# A nanobody against a bacterial nucleotidyltransferase domain

The binder covers a surface of helices, strands and loops on its target, a bacterial polymerase beta nucleotidyltransferase domain-containing protein. This surface mixes hydrophobic side chains with polar and charged ones.

Target sequence: MKYGLKDKYLKEIIKVLNGYKEIDEAVLFGSRALGNYKNTSDIDIALKGKSVTNFLTASLKSKIEDESIIPYFFDFIAYDKLNHRDLMEHIDKYGIRIYKRDDN

Starting binder, a 123-residue nanobody: QLQLQESGPGLVKPSETLSLTCTVSGGGSVTSIHFWGWIRQPPGKGLEWIGHILFGEITSYNPSLENRVTISVDTSKNQFSLKLSSVTAADTAVYYCARSDPYSDPPVDADVRGQGTLVTVSS

Here is the predicted structure of the unmutated complex.
Amino acid sequence: MKYGLKDKYLKEIIKVLNGYKEIDEAVLFGSRALGNYKNTSDIDIALKGKSVTNFLTASLKSKIEDESIIPYFFDFIAYDKLNHRDLMEHIDKYGIRIYKRDDN
Amino acid sequence: QLQLQESGPGLVKPSETLSLTCTVSGGGSVTSIHFWGWIRQPPGKGLEWIGHILFGEITSYNPSLENRVTISVDTSKNQFSLKLSSVTAADTAVYYCARSDPYSDPPVDADVRGQGTLVTVSS
């Protein structure tokens, strides 16, 4: 169990993310990355990839919450579209990379 | 639909602390990944960004105010608050609480804003 999540949920998250070629990397941030989460805390994930759009983040949220066994709510953001320094620095400093696309 | 409502005293004495609360209702959570912030408009002037808090943890403040400002959340009441210490007459303004999405520039891109509350600093 990592970040308050069972290993099977982390594996399922990664499996879903790998189905989207637009996603280069995924970085867990927020309370679960900081270690101050509650059992009911959302899963906050920054998606890196020049082709990641706000539509893709909304579509992914809907897919994973409606179609997976994962009993949590997700907040996805498009990292490459952020223009606010404090959020980007938080993700860069405290974020935990949980997925990187393997081009092979 | 999401609504933001400011509350707090409309009159504050010089050197005291201005304290306002924003109540979030109609859906939404102060811990979501939005910027939950405060802006103000002094009489006859433009909007001035005070600061914001992101998902209850990350604060960012206007450098001109940062020594006097604290923004915090109360997740149990779905509220966030502003404290501005050591006020002077220059702090007289209409104060607004606001939400901005994580891709926005907070002073100009608030997607939801309260109606505003006048705070007068006066003896």

Numbering is sequential along each chain, with no antibody scheme. The binder's CDR1 loop meets target F29, D44, D75, I77 and H84. CDR2 reaches from target F29, G30, L34 and N36 to the helix carrying D86, L87 and H90, while CDR3 lies mainly along the target stretch from I77 to H84.

All structures and binding changes here are computed predictions, not measurements. Each trial is compared with the working design, the best variant up to that point.

## CDR3 and the target stretch from I77 to H84

Trial 1. Does V108F strengthen the binder's predicted hold on the target?

Result: Yes, greatly, and V108F joins the working design. Binder V108 has no steady target contact, and F108 only grazes target H84. Nearby, however, binder D105 gains a hydrogen bond to target N83, and binder P106 settles against the same residue. The larger ring may act indirectly by shaping CDR3.

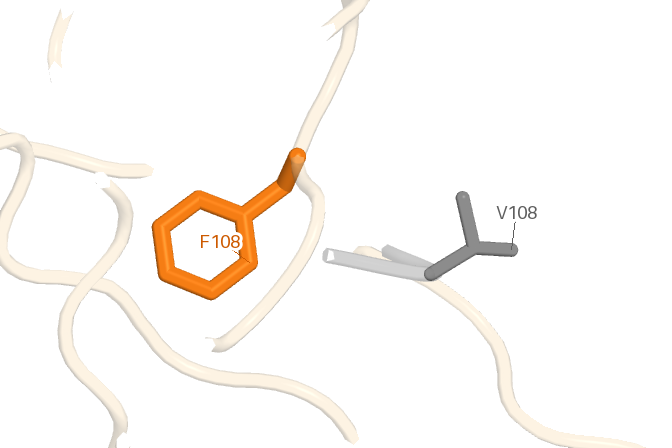
V108F, with the old binder laid onto the new pose, the old side chain gray and the new one orange; target residues, blue in close-ups, are too distant to be drawn here. In every panel, a dashed line is a polar contact in that particular model; the text follows the consensus of the predictions, so the two can differ.

Trial 2. With P102R+Y103Q, is the binder predicted to become less sticky toward the target?

Result: Yes, far less sticky, so the pair is dropped. Binder P102 lightly touches target L82, N83, H84 and L87. Binder Y103 rests against target N54, I77, A78, K81 and L82, hydrogen-bonds to the A78 backbone, and bonds through its own backbone to N83. The variant cannot be placed reliably, so its contacts are unknown, and neither mutation can be blamed alone.

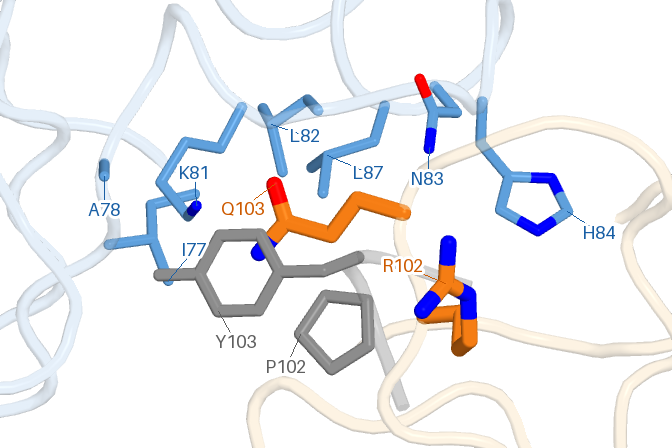
P102R+Y103Q laid onto the earlier design's pose, with target I77, A78, K81, L82, N83, H84 and L87.

Trial 3. Is Y103F worth pursuing for binding?

Result: No, it is predicted to bind far worse. Phenylalanine lacks the hydroxyl that bonds to the backbone of target A78, and of tyrosine's partners it keeps only I77 and L82. Binder D105 also loses its bond to target N83, and gains at binder F35, F55 and P102 do not compensate. The hydroxyl probably holds the ring in place.

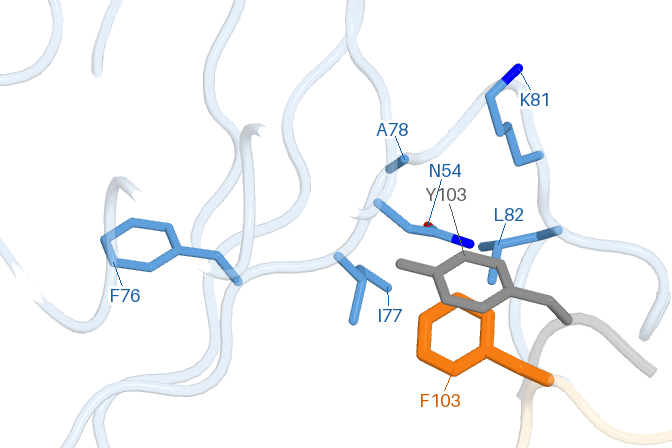
Y103F beside target N54, F76, I77, A78, K81 and L82.

Trial 4. Does D105E tighten the modelled grip on the target?

Result: No, predicted binding stays roughly where it was, and D105 remains. The longer glutamate gives up the hydrogen bond to target N83 and only brushes H84. Binder S104 gains hydrogen bonds to target H84 while binder P106 loses its contact there, so the changes may cancel out.

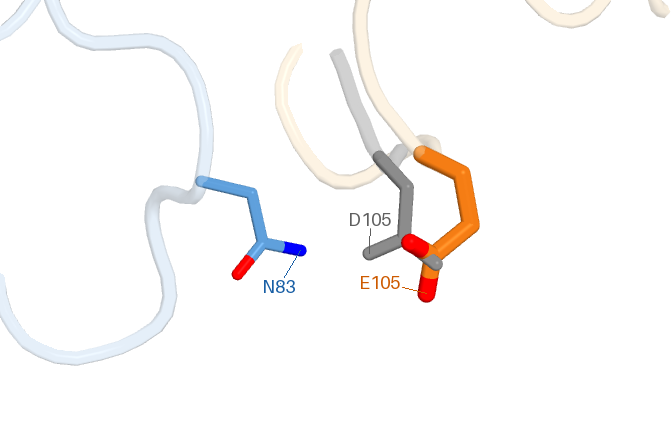
D105E beside target N83.

Trial 5. Is F108T expected to make the binder less sticky?

Result: Yes, much less sticky, so F108 stays. Threonine loses the light touch on target H84, and binder D105 and P106 both let go of target N83. Binder T75 also loses a hydrogen bond to target K38. Threonine is small and branched like the original valine, which supports the idea that a bulky ring here positions CDR3.

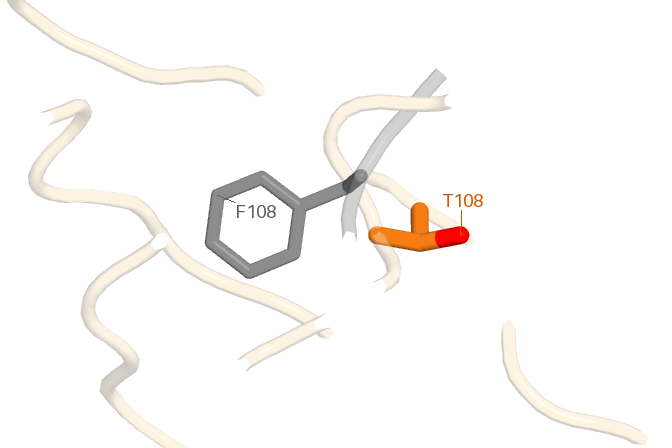
F108T, with no target residue near enough to be drawn.

Trial 6. Is Y103R a variant to pursue for binding?

Result: No, computed binding is far weaker, and Y103 stays. Arginine merely skims target I77 and L82 and makes neither of tyrosine's hydrogen bonds. Binder P106 also loses contact with target N83, and binder E57 its bond to target N36. A flexible, charged chain seems a poor substitute for a flat ring against these hydrophobic residues.

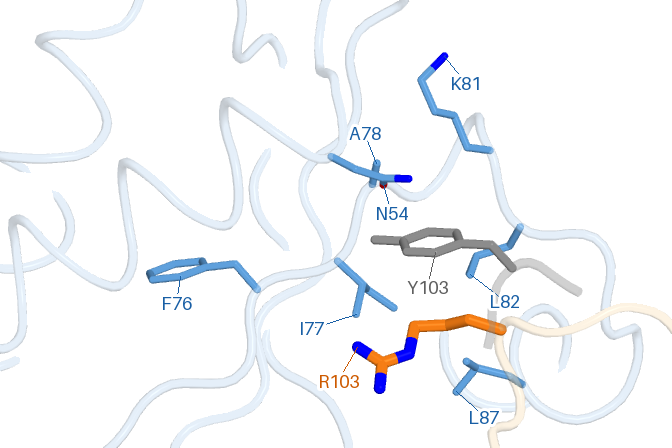
Y103R beside target N54, F76, I77, A78, K81, L82 and L87.

## Around target N36 and N83

Trial 7. Does T31L strengthen predicted binding?

Result: Yes, and T31L is carried forward. Binder T31 has no steady target contact, while L31 just reaches target N36. Binder F55 gains contact with target L34 and a hydrogen bond from its backbone to N36, although binder T75 parts from target K38 and binder Y103 from target N54. Leucine may help mainly by settling CDR2.

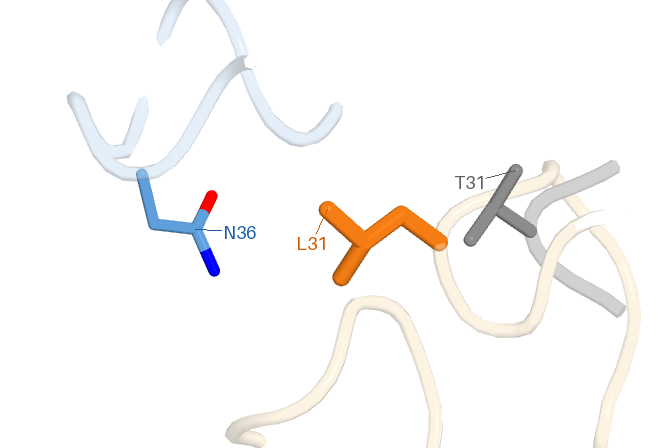
T31L beside target N36.

Trial 8. With L31G, does the modelled binder become less sticky?

Result: Yes, less sticky, so L31 stays. Glycine has no side chain to reach target N36, and binder F55 loses both its new contacts, even as binder Y103 regains target N54. This reversal suggests that leucine's bulk supports the placement of F55.

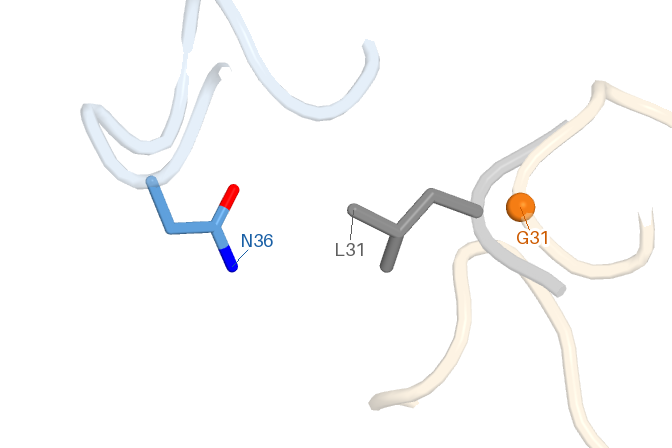
L31G beside target N36.

Trial 9. Is D105P worth keeping for binding?

Result: No, it is predicted to bind worse. Proline cannot replace aspartate's hydrogen bond to target N83 and finds no other steady contact. Unlike glutamate at this position, it brings no compensating bonds elsewhere, and its rigid ring may also restrict the loop.

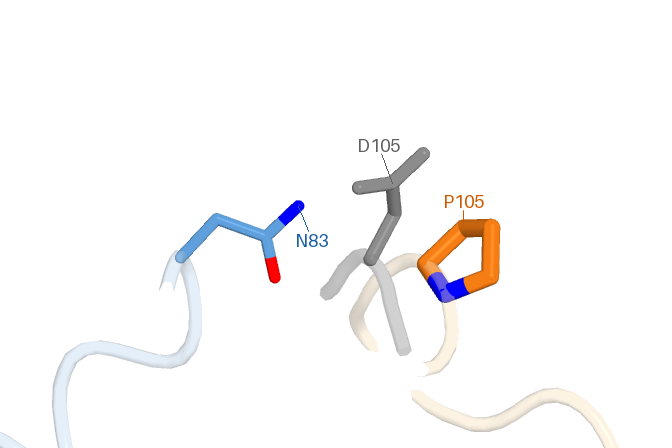
D105P beside target N83.

## The target helices carrying L34 and H90, and their flanking loops

Trial 10. Does F35Y+L54F give a stronger predicted hold?

Result: No, a far weaker one, and the pair is dropped. Binder Y35 keeps F35's contact with target H84, adds L87 and hydrogen-bonds to the L87 backbone. Binder F54 touches target D86, L87 and H90, where leucine meets only L87. These added contacts do not explain the decline. Crowding by larger side chains is possible, but neither mutation is tested alone.

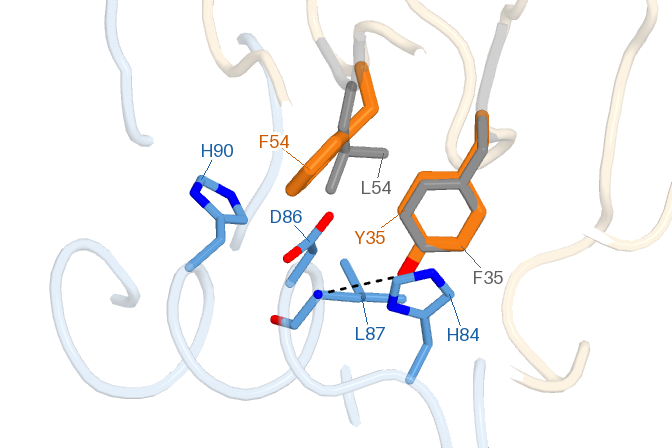
F35Y+L54F beside target H84, D86, L87 and H90.

Trial 11. With E57R+D105F, is the binder predicted to become less sticky?

Result: No, it becomes stickier in the prediction, and both mutations enter the working design. Binder E57 hydrogen-bonds to target N36, whereas R57 lies against N36 and bonds to the backbone of target L34. Binder F105 replaces aspartate's hydrogen bond to target N83 with packing against it. Arginine is well suited to reaching a backbone carbonyl, and an aromatic ring to covering an amide, but either mutation or both could account for the gain.

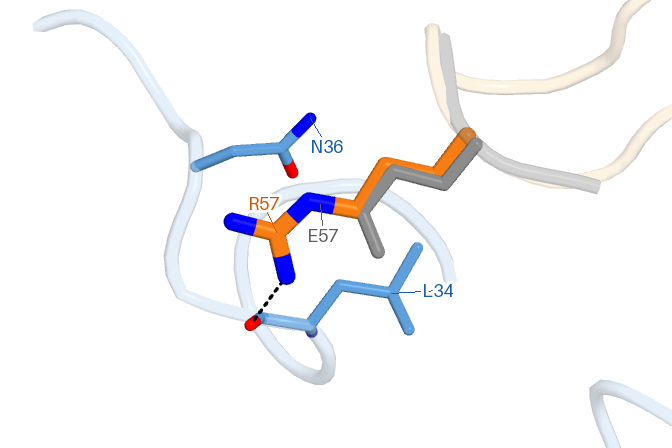
E57R beside target L34 and N36.

Trial 12. Is F55N worth pursuing for binding?

Result: No, modelled binding is far worse. Binder F55 lies against target F29, G30, L34 and H90, with its backbone bonded to N36. Asparagine keeps only G30, and binder R57 loses its contacts with target L34 and N36. A small polar side chain probably cannot fill this largely hydrophobic patch or steady the surrounding loop.

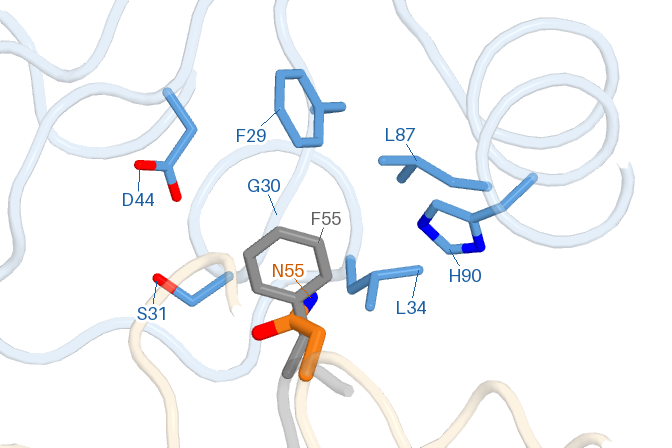
F55N among target F29, G30, S31, L34, D44, L87 and H90.

Trial 13. Does I58H+P106T strengthen the computed hold on the target?

Result: No, it weakens sharply, and neither mutation is kept. Binder H58 retains isoleucine's contact with target H90, adds a hydrogen bond to it, and reaches target L34 and Y94. Binder T106 loses proline's contacts with target N83 and H84, while binder Y103 loses its packing against target A78 and its bond to N83. A loosened CDR3 may outweigh the added CDR2 contacts, though the two mutations' effects cannot be separated.

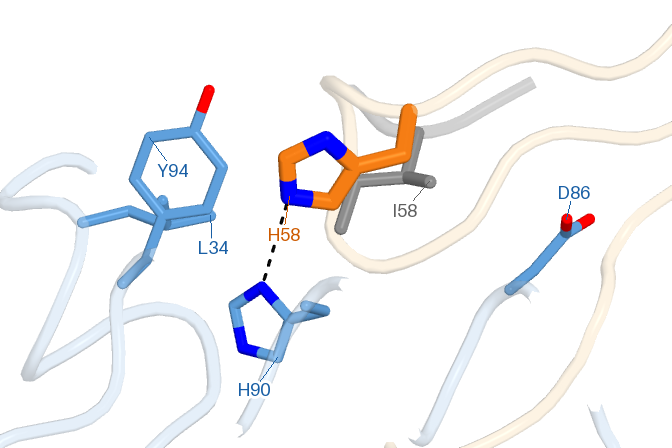
I58H beside target L34, D86, H90 and Y94.

Trial 14. Is F55Q+S60H expected to leave the binder less sticky?

Result: Yes, far less sticky, and the working design stands. The pair replaces both binder F55, with its broad contact around target F29, and binder S60, which only grazes target D86. No dependable pose emerges, so the new contacts are unknown. Losing the ring is a plausible cause given F55N, but S60H may contribute.

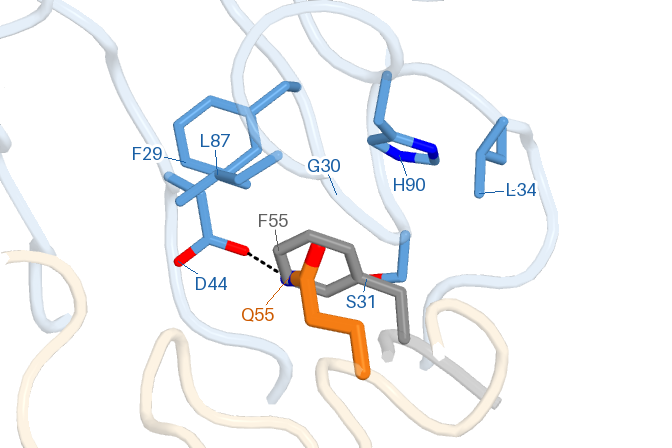
F55Q with target F29, G30, S31, L34, D44, L87 and H90.

## Across the site: target A78, L34 and L87

Trial 15. Is Y103F worth pursuing in a binder that now carries L31, R57 and F105?

Result: No, it is again predicted to bind far worse. Phenylalanine keeps target I77 and L82 but loses A78, K81 and the hydrogen bonds to A78 and N83. A new contact between binder F35 and target D86 does not make up for this. The same outcome in two backgrounds strengthens the case for tyrosine's hydroxyl.

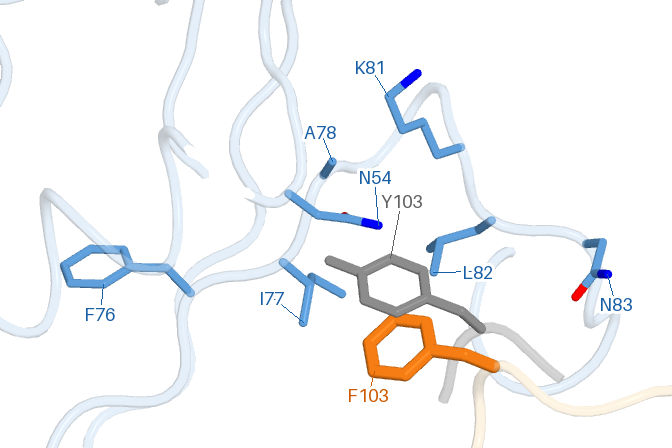
Y103F beside target N54, F76, I77, A78, K81, L82 and N83.

Trial 16. Does R57H improve the predicted grip on the target?

Result: No, it weakens, and R57 stays. Histidine touches target L34 but loses arginine's hydrogen bond to that residue's backbone and its contact with N36. The shorter, stiffer side chain probably cannot span both.

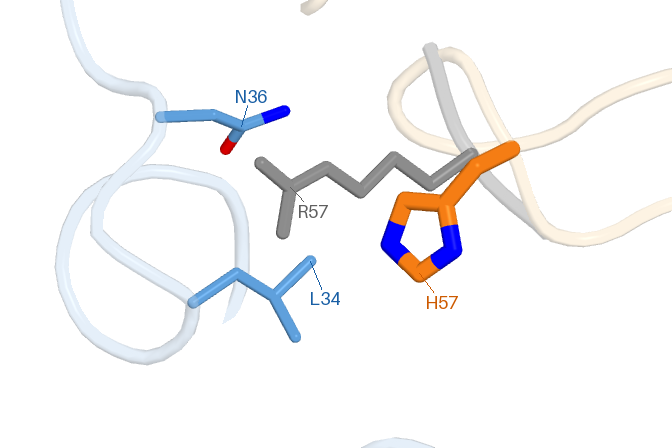
R57H beside target L34 and N36.

Trial 17. With L54V, does the modelled binder become less sticky?

Result: Yes, much less sticky, so L54 stays. Leucine rests on target L87, while the shorter valine makes no steady contact. Binder H52 also loses its hydrogen bond to target D86, and binder F55 loses target H90 and its bond to N36. Leucine's reach appears to seat CDR2 against the helix.

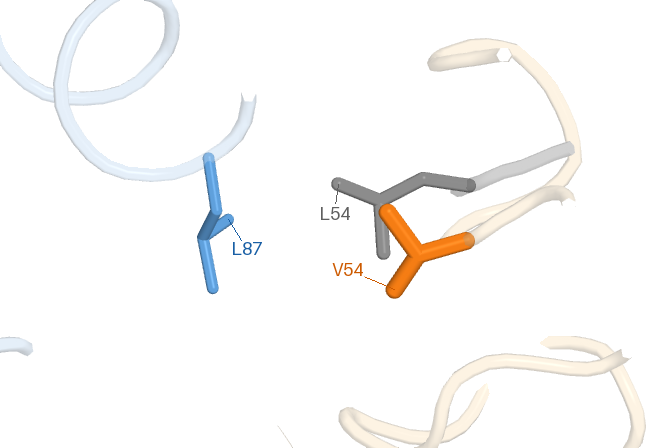
L54V beside target L87.

## What this target wants from a binder

The best design overall carries T31L+E57R+D105F+V108F. It is predicted to bind far better than the start, and its interface is modelled with confidence.

Final binder sequence: QLQLQESGPGLVKPSETLSLTCTVSGGGSVLSIHFWGWIRQPPGKGLEWIGHILFGRITSYNPSLENRVTISVDTSKNQFSLKLSSVTAADTAVYYCARSDPYSFPPFDADVRGQGTLVTVSS

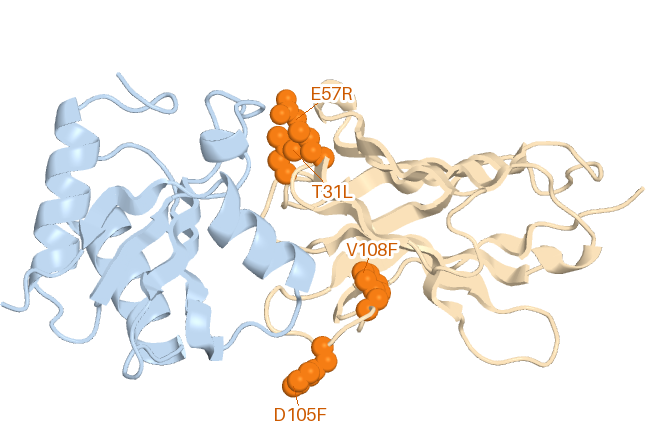
The whole final complex, with the target pale blue, the binder pale orange and the side chains that differ from the start as orange spheres.

The predictions favor two aromatic anchors on the binder. Position 103 calls for tyrosine, whose ring lies against target I77 and L82 while its hydroxyl bonds to the A78 backbone. Position 55 suits phenylalanine, which covers target F29, G30, L34 and H90. Beside it, leucine at binder position 54 has the length to reach target L87.

Around these anchors, the predictions favor binder F108 and L31, bulky hydrophobic residues that hardly touch the target and seem to position neighboring residues. Binder R57, a long hydrogen-bond donor to the target L34 backbone, is preferred over histidine, while F105 on target N83 is supported only in combination with it. Binder I33 and H52 also contact the target but are not varied.

The predictions argue against phenylalanine or arginine at binder position 103, a small polar residue at 55, smaller side chains at 31, 54 or 108, and proline at 105. P102R+Y103Q, F55Q+S60H, F35Y+L54F and I58H+P106T are disfavored as pairs, and the last two show that new contacts alone do not ensure better predicted binding.